The target was a glutaredoxin domain-containing protein from Gemmataceae, possibly a single domain of it: MANGIEWMYDRKQCTTCKRTRAFLESVACQVSESVESSKTRFPPEQAYALLEGITKLIATKGKKVLTFDLTAGRPDEETLKSVMIGPSGNLRAPTVKVGTTMMVGFDEAAYKELLDVA

The starting design was a helical minibinder of 65 residues: GPEELSDEEVLNAFEGFISALDNEDAEEFEKNKRILRGASDEQLKKLKEEFPDEFAVFRKIMAAS

Predicted structure:
Amino acid sequence: MANGIEWMYDRKQCTTCKRTRAFLESVACQVSESVESSKTRFPPEQAYALLEGITKLIATKGKKVLTFDLTAGRPDEETLKSVMIGPSGNLRAPTVKVGTTMMVGFDEAAYKELLDVA
Amino acid sequence: GPEELSDEEVLNAFEGFISALDNEDAEEFEKNKRILRGASDEQLKKLKEEFPDEFAVFRKIMAAS
């Protein structure tokens, strides 16, 4: 079975989130807790608090997928904001936690690796 | 007259606009922006009341367009 997602930040009317949910369904991935972004905001300070216990941050930025090793030192606030926070001032959706890894945005290859699926 | 947007259509377009903005989805951004130009003043007032932070960003973008 694929690894499960422990925590997911989701938005129903988000094209990227729809693609993510379709992918998760296709690999039978379970989501333990889901938070609807239209009902709960994570502005910068609160979003950065979600990194507690996280050792790796993966984030999409445009067409790129960036990886940050948080055990080697957390990136500065400007860098975290540029990859975690959208222009709306809120944590980007989708965002997921799997083990000690947090993934912001959606990339199928990155999700396959994160969830240990082929 | 022309067909008016329902409150649900306006809400969905607004949520789609915000998510497209945050995820750099230009096609969905422009699509929802175009829909939102048809929203009534009363509908925009409801969005402002329910989503004040996101609405402020929307207003800045629409003013710059």
């Amino acid at each position: 079975m694929a690894n499960g997602i422990e925590w997911m930040y989701d938005r129903k009317q988000c094209t990227t989130c729809k693609r993510t949910r379709a992918f998760l369904e296709s690999v039978a991935c379970q989501v333990s807790e889901s938070v609807e972004s239209s009902k709960t905001r994570f502005p910068p300070e609160q979003a950065y608090a979600l990194l507690e216990g996280i050792t790796k941050l993966i984030a999409t930025k445009g067409k790129k997928v960036l990886t940050f090793d948080l055990t080697a030192g957390r990136p500065d606030e400007e860098t975290l904001k540029s990859v975690m926070i959208g222009p709306s001032g809120n944590l980007r959706a989708p965002t997921v936690k799997v083990g000690t890894t947090m993934m912001v945005g959606f990339d199928e290859a990155a999700y396959k690796e994160l969830l240990d699926v082929a | 007259g022309p067909e008016e947007l329902s409150d649900e259509e306006v809400l969905n377009a607004f949520e789609g606009f915000i998510s497209a903005l945050d995820n750099e989805d230009a096609e969905e951004f422009e699509k929802n922006k175009r829909i939102l130009r048809g929203a009534s003043d009363e509908q925009l007032k409801k969005l402002k009341e329910e989503f004040p932070d996101e609405f402020a960003v929307f207003r800045k973008i629409m003013a710059a367009s």

The site lay mostly in loops. It took in target residues R11 to T16, a patch formed by target S37, S38 and R41, an edge at target K61 and G62, and the loop from target G86 to A93. Every structure and every verdict on binding here came from computation, with nothing measured.

Residues belong to the binder unless marked as the target's. At the start, helix 1 lay across the site, with E15 forming a salt bridge to target R11, and L21 and D22 resting against target P87. From helix 4, D53 and E54 paired with target R41, while V57 touched target S88.

## Round 1: F51E

For this binder, F51E was predicted to hinder binding. The loop residue F51 had only grazed target S38, whereas glutamate formed a salt bridge with target R11. Elsewhere, however, D22 lost its hydrogen bonds to target S88, and E54 stopped packing against target R41. Those losses may have outweighed the new charge pair, so the starting design stayed.

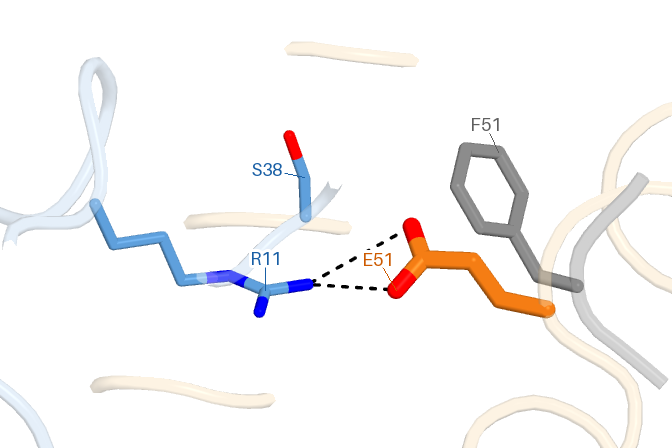
F51E beside target R11 and S38, with the old side chain in gray, the new one in orange and target residues in blue. The close-ups each come from a single predicted structure, whose polar contacts are dashed; the text goes by what most predictions agree on, which may be fewer bonds.

## Round 2: I18W

The I18W variant seemed, in the prediction, to bind far less strongly than the starting design. In helix 1, I18 had sat just within reach of target R11 and S88. With tryptophan there, the binder could not be placed reliably. The large ring may have been hard to accommodate, and it was dropped.

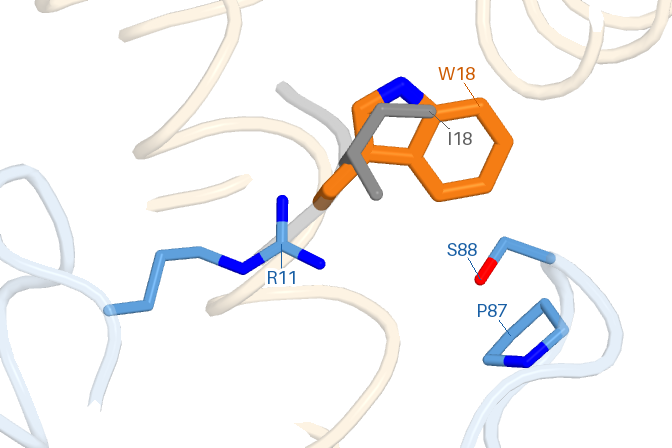
I18W with target R11, P87 and S88.

## Round 3: E15Y

E15Y made predicted binding weaker. E15 had paired with target R11 and leaned on target Q13, though it also lay near the like charge of target E36. The variant had no dependable binding geometry and was set aside. Removing the negative charge probably cost more in attraction than it saved in repulsion.

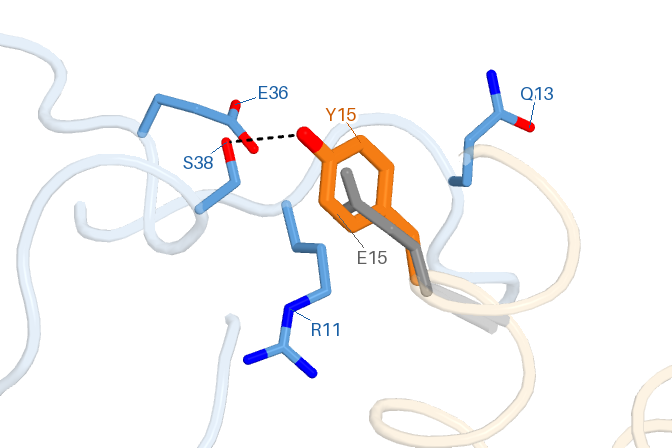
E15Y among target R11, Q13, E36 and S38.

## Round 4: E15D+E50K+F51E

E15D+E50K+F51E was expected to strengthen binding, and it became the best design so far. The shorter D15 kept the salt bridge to target R11 and added hydrogen bonds to the backbone of target K12 and Q13. In helix 3, K50 reached target S38 with a hydrogen bond, where E50 had made no lasting contact. E51 paired with target R11 and packed against target S38, and I18 settled against that arginine too.

Aspartate is well suited to accepting hydrogen bonds from the backbone of a loop, but no single substitution could be credited. F51E had fared worse alone, so its surroundings may have mattered.

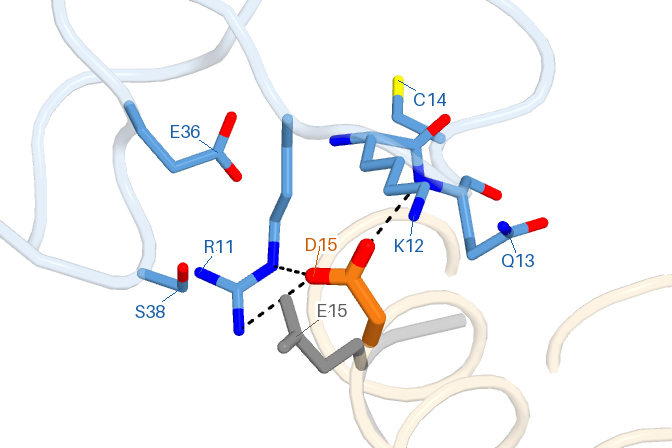
E15D with target R11, K12, Q13, C14, E36 and S38.

## Round 5: I18W+E28L+D53E

The modelled interaction between the target and the I18W+E28L+D53E variant suffered badly, and the variant was discarded. W18 lay against target P87 and S88, giving up the contact I18 had made with target R11. In helix 2, L28 lost a faint contact with target T15, while E53 touched target R41 without the former salt bridge. K50 also let go of target S38. Round 2 made tryptophan the likeliest cause, though this round could not separate the substitutions.

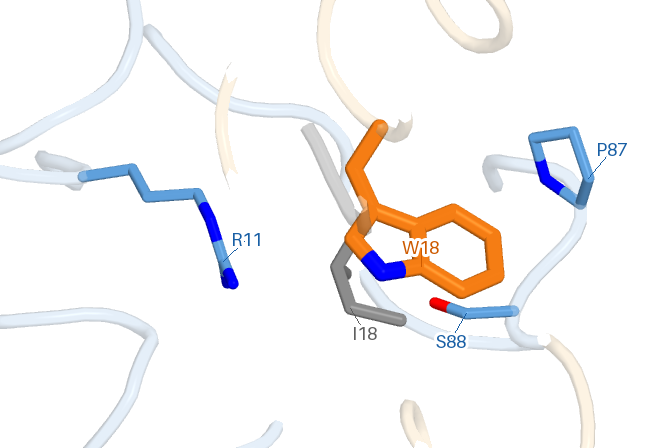
I18W shown against target R11, P87 and S88.

## Round 6: L21A

Grafting L21A onto the best design so far loosened its predicted grip on the target. Alanine still touched target P87, but the neighbouring D22 left target G86 and P87 and made contact with target R92. The larger leucine, which was retained, probably covered the proline ring better and helped seat this end of helix 1.

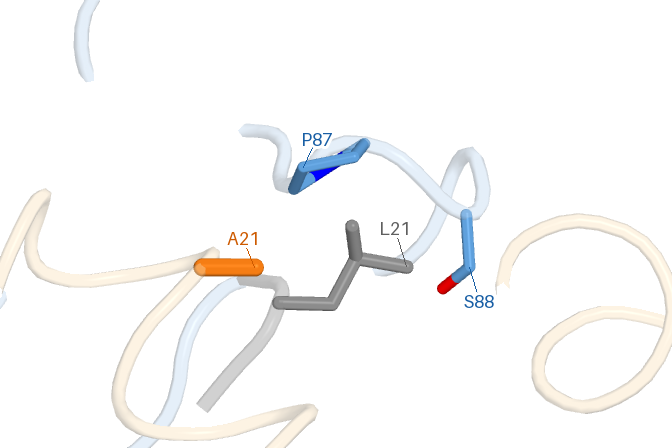
L21A next to target P87 and S88.

## Round 7: D22L

For this binder, D22L was computed to hinder binding severely, and it was not adopted. D22 had packed against target G86 and P87 while hydrogen bonding to the side chain and backbone of target S88. Leucine touched target P87 and R92 but could not supply those bonds. The whole binder shifted, and D15 lost its hydrogen bond to the backbone of target Q13, suggesting that D22 helped hold the helix in register.

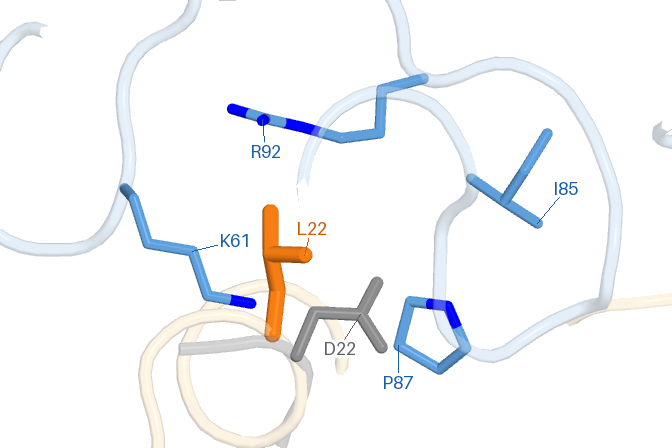
D22L with target K61, I85, P87 and R92, the old binder laid onto the new pose.

## Round 8: D22E

The D22E variant appeared, by computation, to bind much less strongly than the best design so far. Glutamate kept the charge, yet no trustworthy arrangement of the complex emerged. Its extra methylene may have carried the carboxylate past the position needed to bond with target S88, so aspartate stayed.

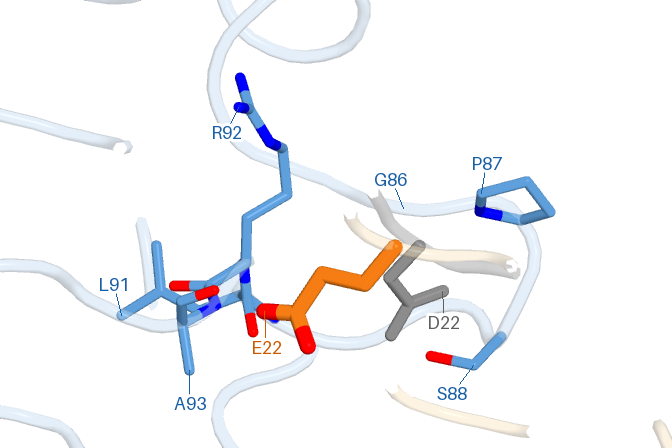
D22E with target G86, P87, S88, L91, R92 and A93, the variant laid onto the earlier design's pose.

## Round 9: N12Q+D22N+E54S

N12Q+D22N+E54S made predicted binding far weaker and was rejected. The set lengthened the residue touching target Q13, neutralised the one bonded to target S88 and removed an acid paired with target R41. The binder's placement became uncertain. D22N was a plausible cause, given the earlier results at that position, but it was not isolated.

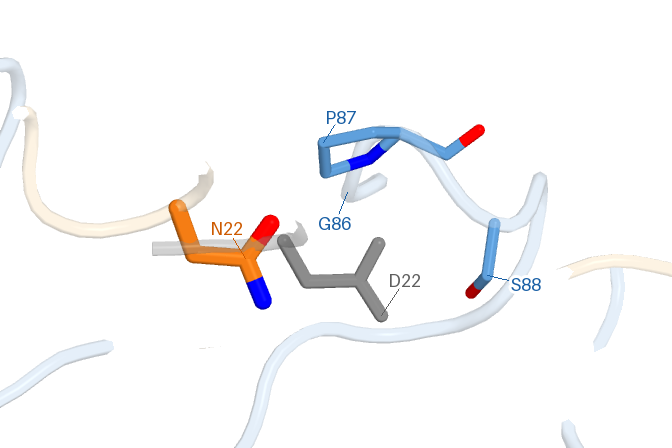
D22N beside target G86, P87 and S88.

## Round 10: D15Y+K50H+D53E

D15Y+K50H+D53E was expected to weaken binding greatly, and none of it was carried forward. The original residues had engaged the target's R11 loop, S38 and R41, respectively, and the variant found no convincing fit. Tyrosine at position 15 had already fared poorly, so losing that carboxylate probably contributed, though the other substitutions may have as well.

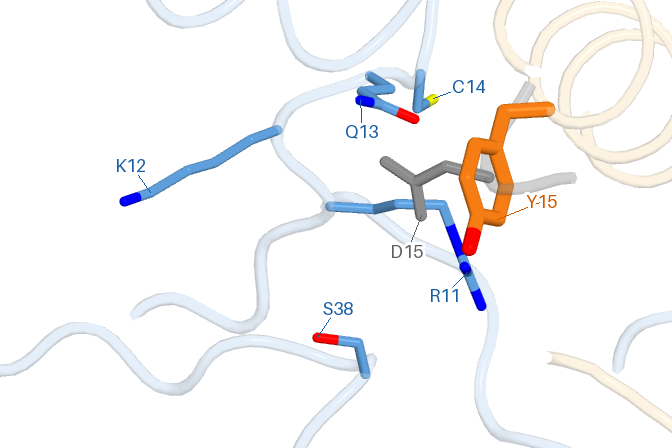
D15Y with target R11, K12, Q13, C14 and S38.

## Round 11: D22G

The predicted interaction between the target and the D22G variant suffered heavily. Glycine left no side chain to bond with target S88, and the complex could not be modelled with confidence. Since removing the side chain did no better than enlarging it, the site seemed to need the particular length and chemistry of aspartate, which remained.

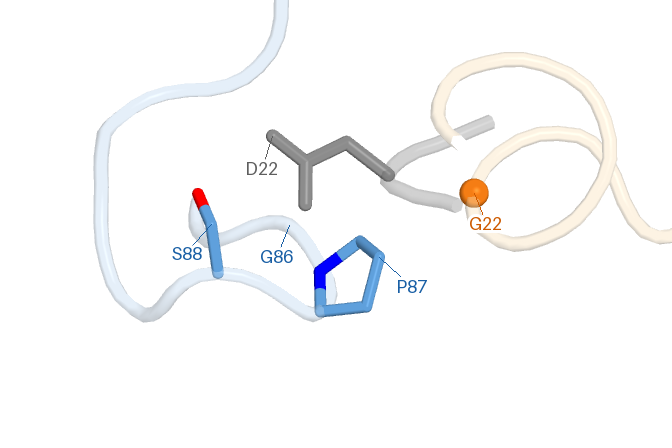
D22G facing target G86, P87 and S88.

## Round 12: D53E

Grafting D53E onto the best design so far improved its predicted grip, and the substitution was carried forward. D53 had both packed against target R41 and formed a salt bridge with it, while E53 kept only the packing. The contacts did not explain the gain. The result did suggest that the setbacks in rounds 5 and 10 came from the accompanying substitutions.

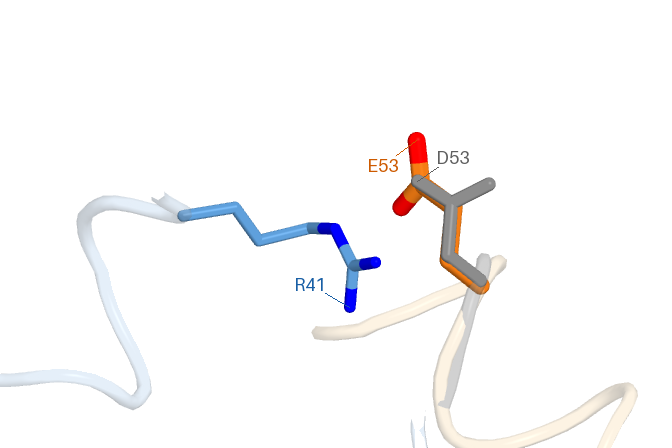
D53E beside target R41.

## Round 13: G16A

For this binder, G16A was predicted to be roughly binding-neutral. Glycine and alanine alike only brushed target Q13, so this spot in helix 1 seemed to have room for a methyl group but little use for one. G16 stayed.

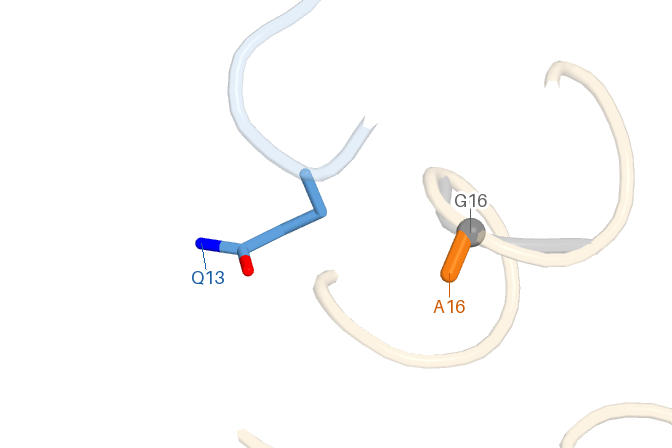
G16A near target Q13.

## Round 14: E24Q

The E24Q variant seemed, as modelled, to bind about as strongly as the best design so far, which it did not replace. By then the loop residue E24 formed a salt bridge with target K61, and glutamine made no persistent contact. Charge pairs at the rim of an interface are often worth little because water competes for them, which may have been the case here.

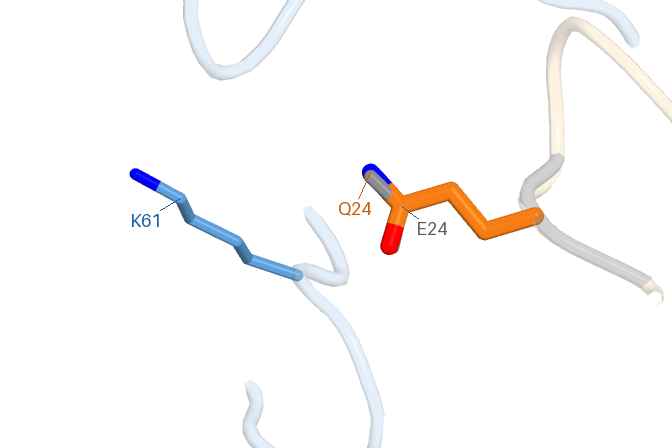
E24Q near target K61.

## Round 15: N23G+E24Q+E54D

N23G+E24Q+E54D made computed binding much weaker and was not kept. G23 lost the hydrogen bonds that N23 had made to target R92 and the backbone of target A93, and Q24 again released target K61. D54 formed salt bridges with target R11 and R41 but lacked the packing of E54 against the latter. As E24Q alone had been neutral, the cost probably lay at position 23, position 54 or both.

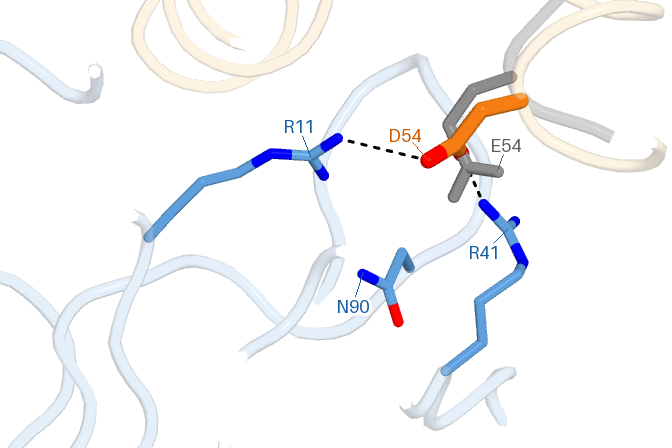
E54D with target R11, R41 and N90.

## Round 16: E54K

E54K was expected to weaken binding sharply. It put a positive charge where glutamate had paired with target R41, and no reliable docking geometry remained. Repulsion in place of attraction was the likely reason, and E54 was retained.

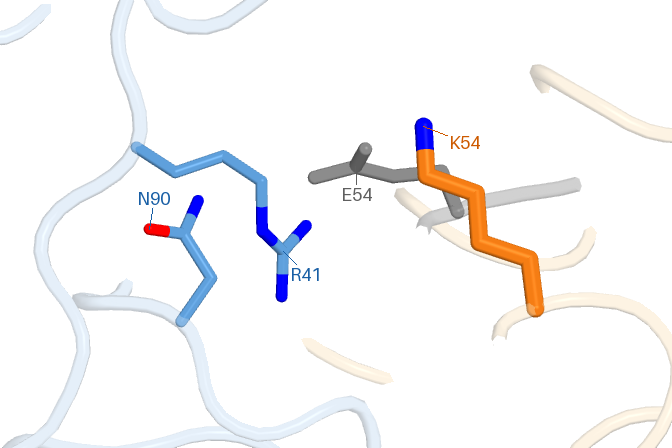
E54K with target R41 and N90.

## Round 17: I18Q

The computed interaction between the target and the I18Q variant suffered greatly. Glutamine still packed against target R11 and added a hydrogen bond to target S88. However, D22 lost its bond to the backbone of that serine, along with its packing on target G86 and P87. Considered alongside tryptophan, this suggested that a compact nonpolar side chain best suited the space between target R11 and S88, and I18 stayed.

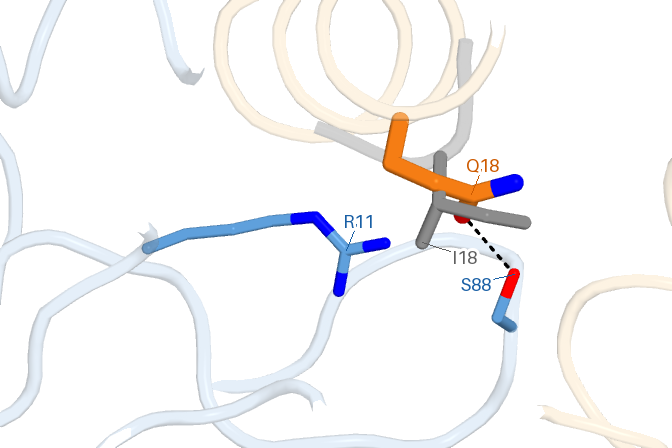
I18Q with target R11 and S88.

## Round 18: S19G

Grafting S19G onto the best design so far tightened its predicted grip, and the variant took over. S19 had packed against target C14, whereas glycine only skimmed target R11 and C14. Elsewhere, the backbone of D22 gained a hydrogen bond to target R92, N23 packed against target T16, and E28 against target T15. Glycine usually destabilises a helix, but here it may have let helix 1 settle closer to the target.

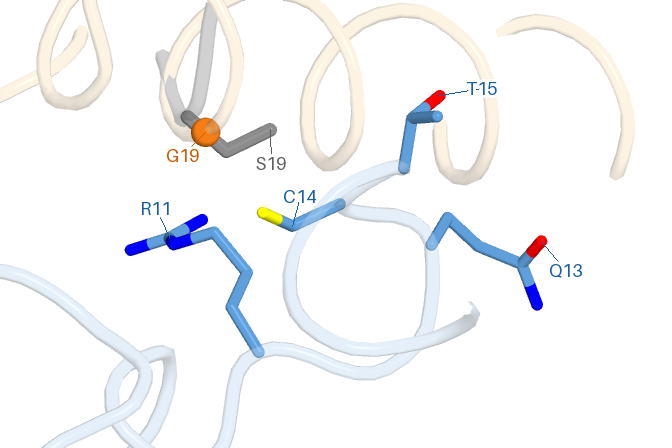
S19G with target R11, Q13, C14 and T15.

## Round 19: D25E+E28L+E53L

For this binder, D25E+E28L+E53L was predicted to hinder binding greatly, and it was dropped. The loop residue D25 had hardly reached target T15, while E25 gained a hydrogen bond to target T16 and a salt bridge to target R19. However, L28 lost the hydrogen bond and close packing of E28 with target T15, and L53 left target R41. Trading those acids for leucines may have outweighed the gains, though the individual effects were unresolved.

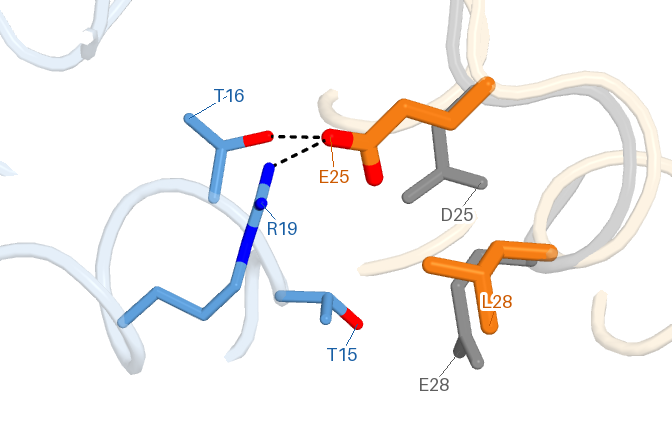
D25E and E28L with target T15, T16 and R19.

## What the predictions favored

The best design overall came from round 18 and carried E15D+S19G+E50K+F51E+D53E. It was predicted to bind far better than the start, through a confidently modelled interface: GPEELSDEEVLNAFDGFIGALDNEDAEEFEKNKRILRGASDEQLKKLKEKEPEEFAVFRKIMAAS

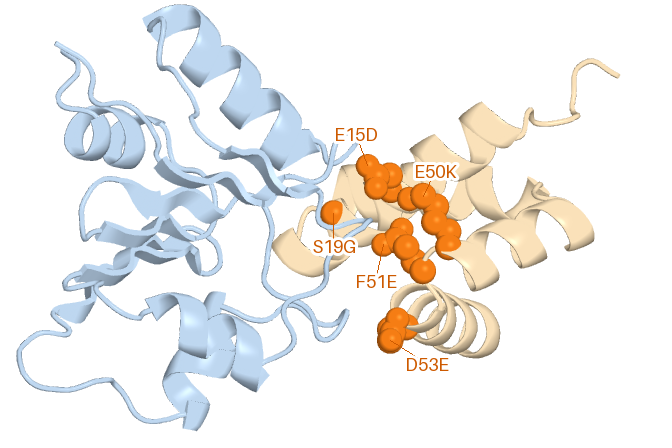
The whole final complex, with the target in pale blue, the binder in pale orange and side chains that differ from the start as orange spheres.

The predictions favored a helix 1 held by short acids, with D15 against target R11 and the adjoining backbone, and D22 against target S88. Between them, they preferred a compact nonpolar I18, a glycine at position 19, and leucine over alanine at position 21, facing target P87. N23 bonded to target R92 and A93, and E28 to target T15, though neither was tested alone. Positions 16 and 24 tolerated mild changes.

On the other flank, the predictions favored glutamates at positions 53 and 54 beside target R41. K50 and E51 engaged target S38 and R11, but had support only in combination with D15. The things to avoid were large aromatic rings at positions 15 and 18, glutamine at 18, a positive charge at 54, and any of the tested replacements for D22, including new contacts nearby that came at the expense of its hold on the target loop.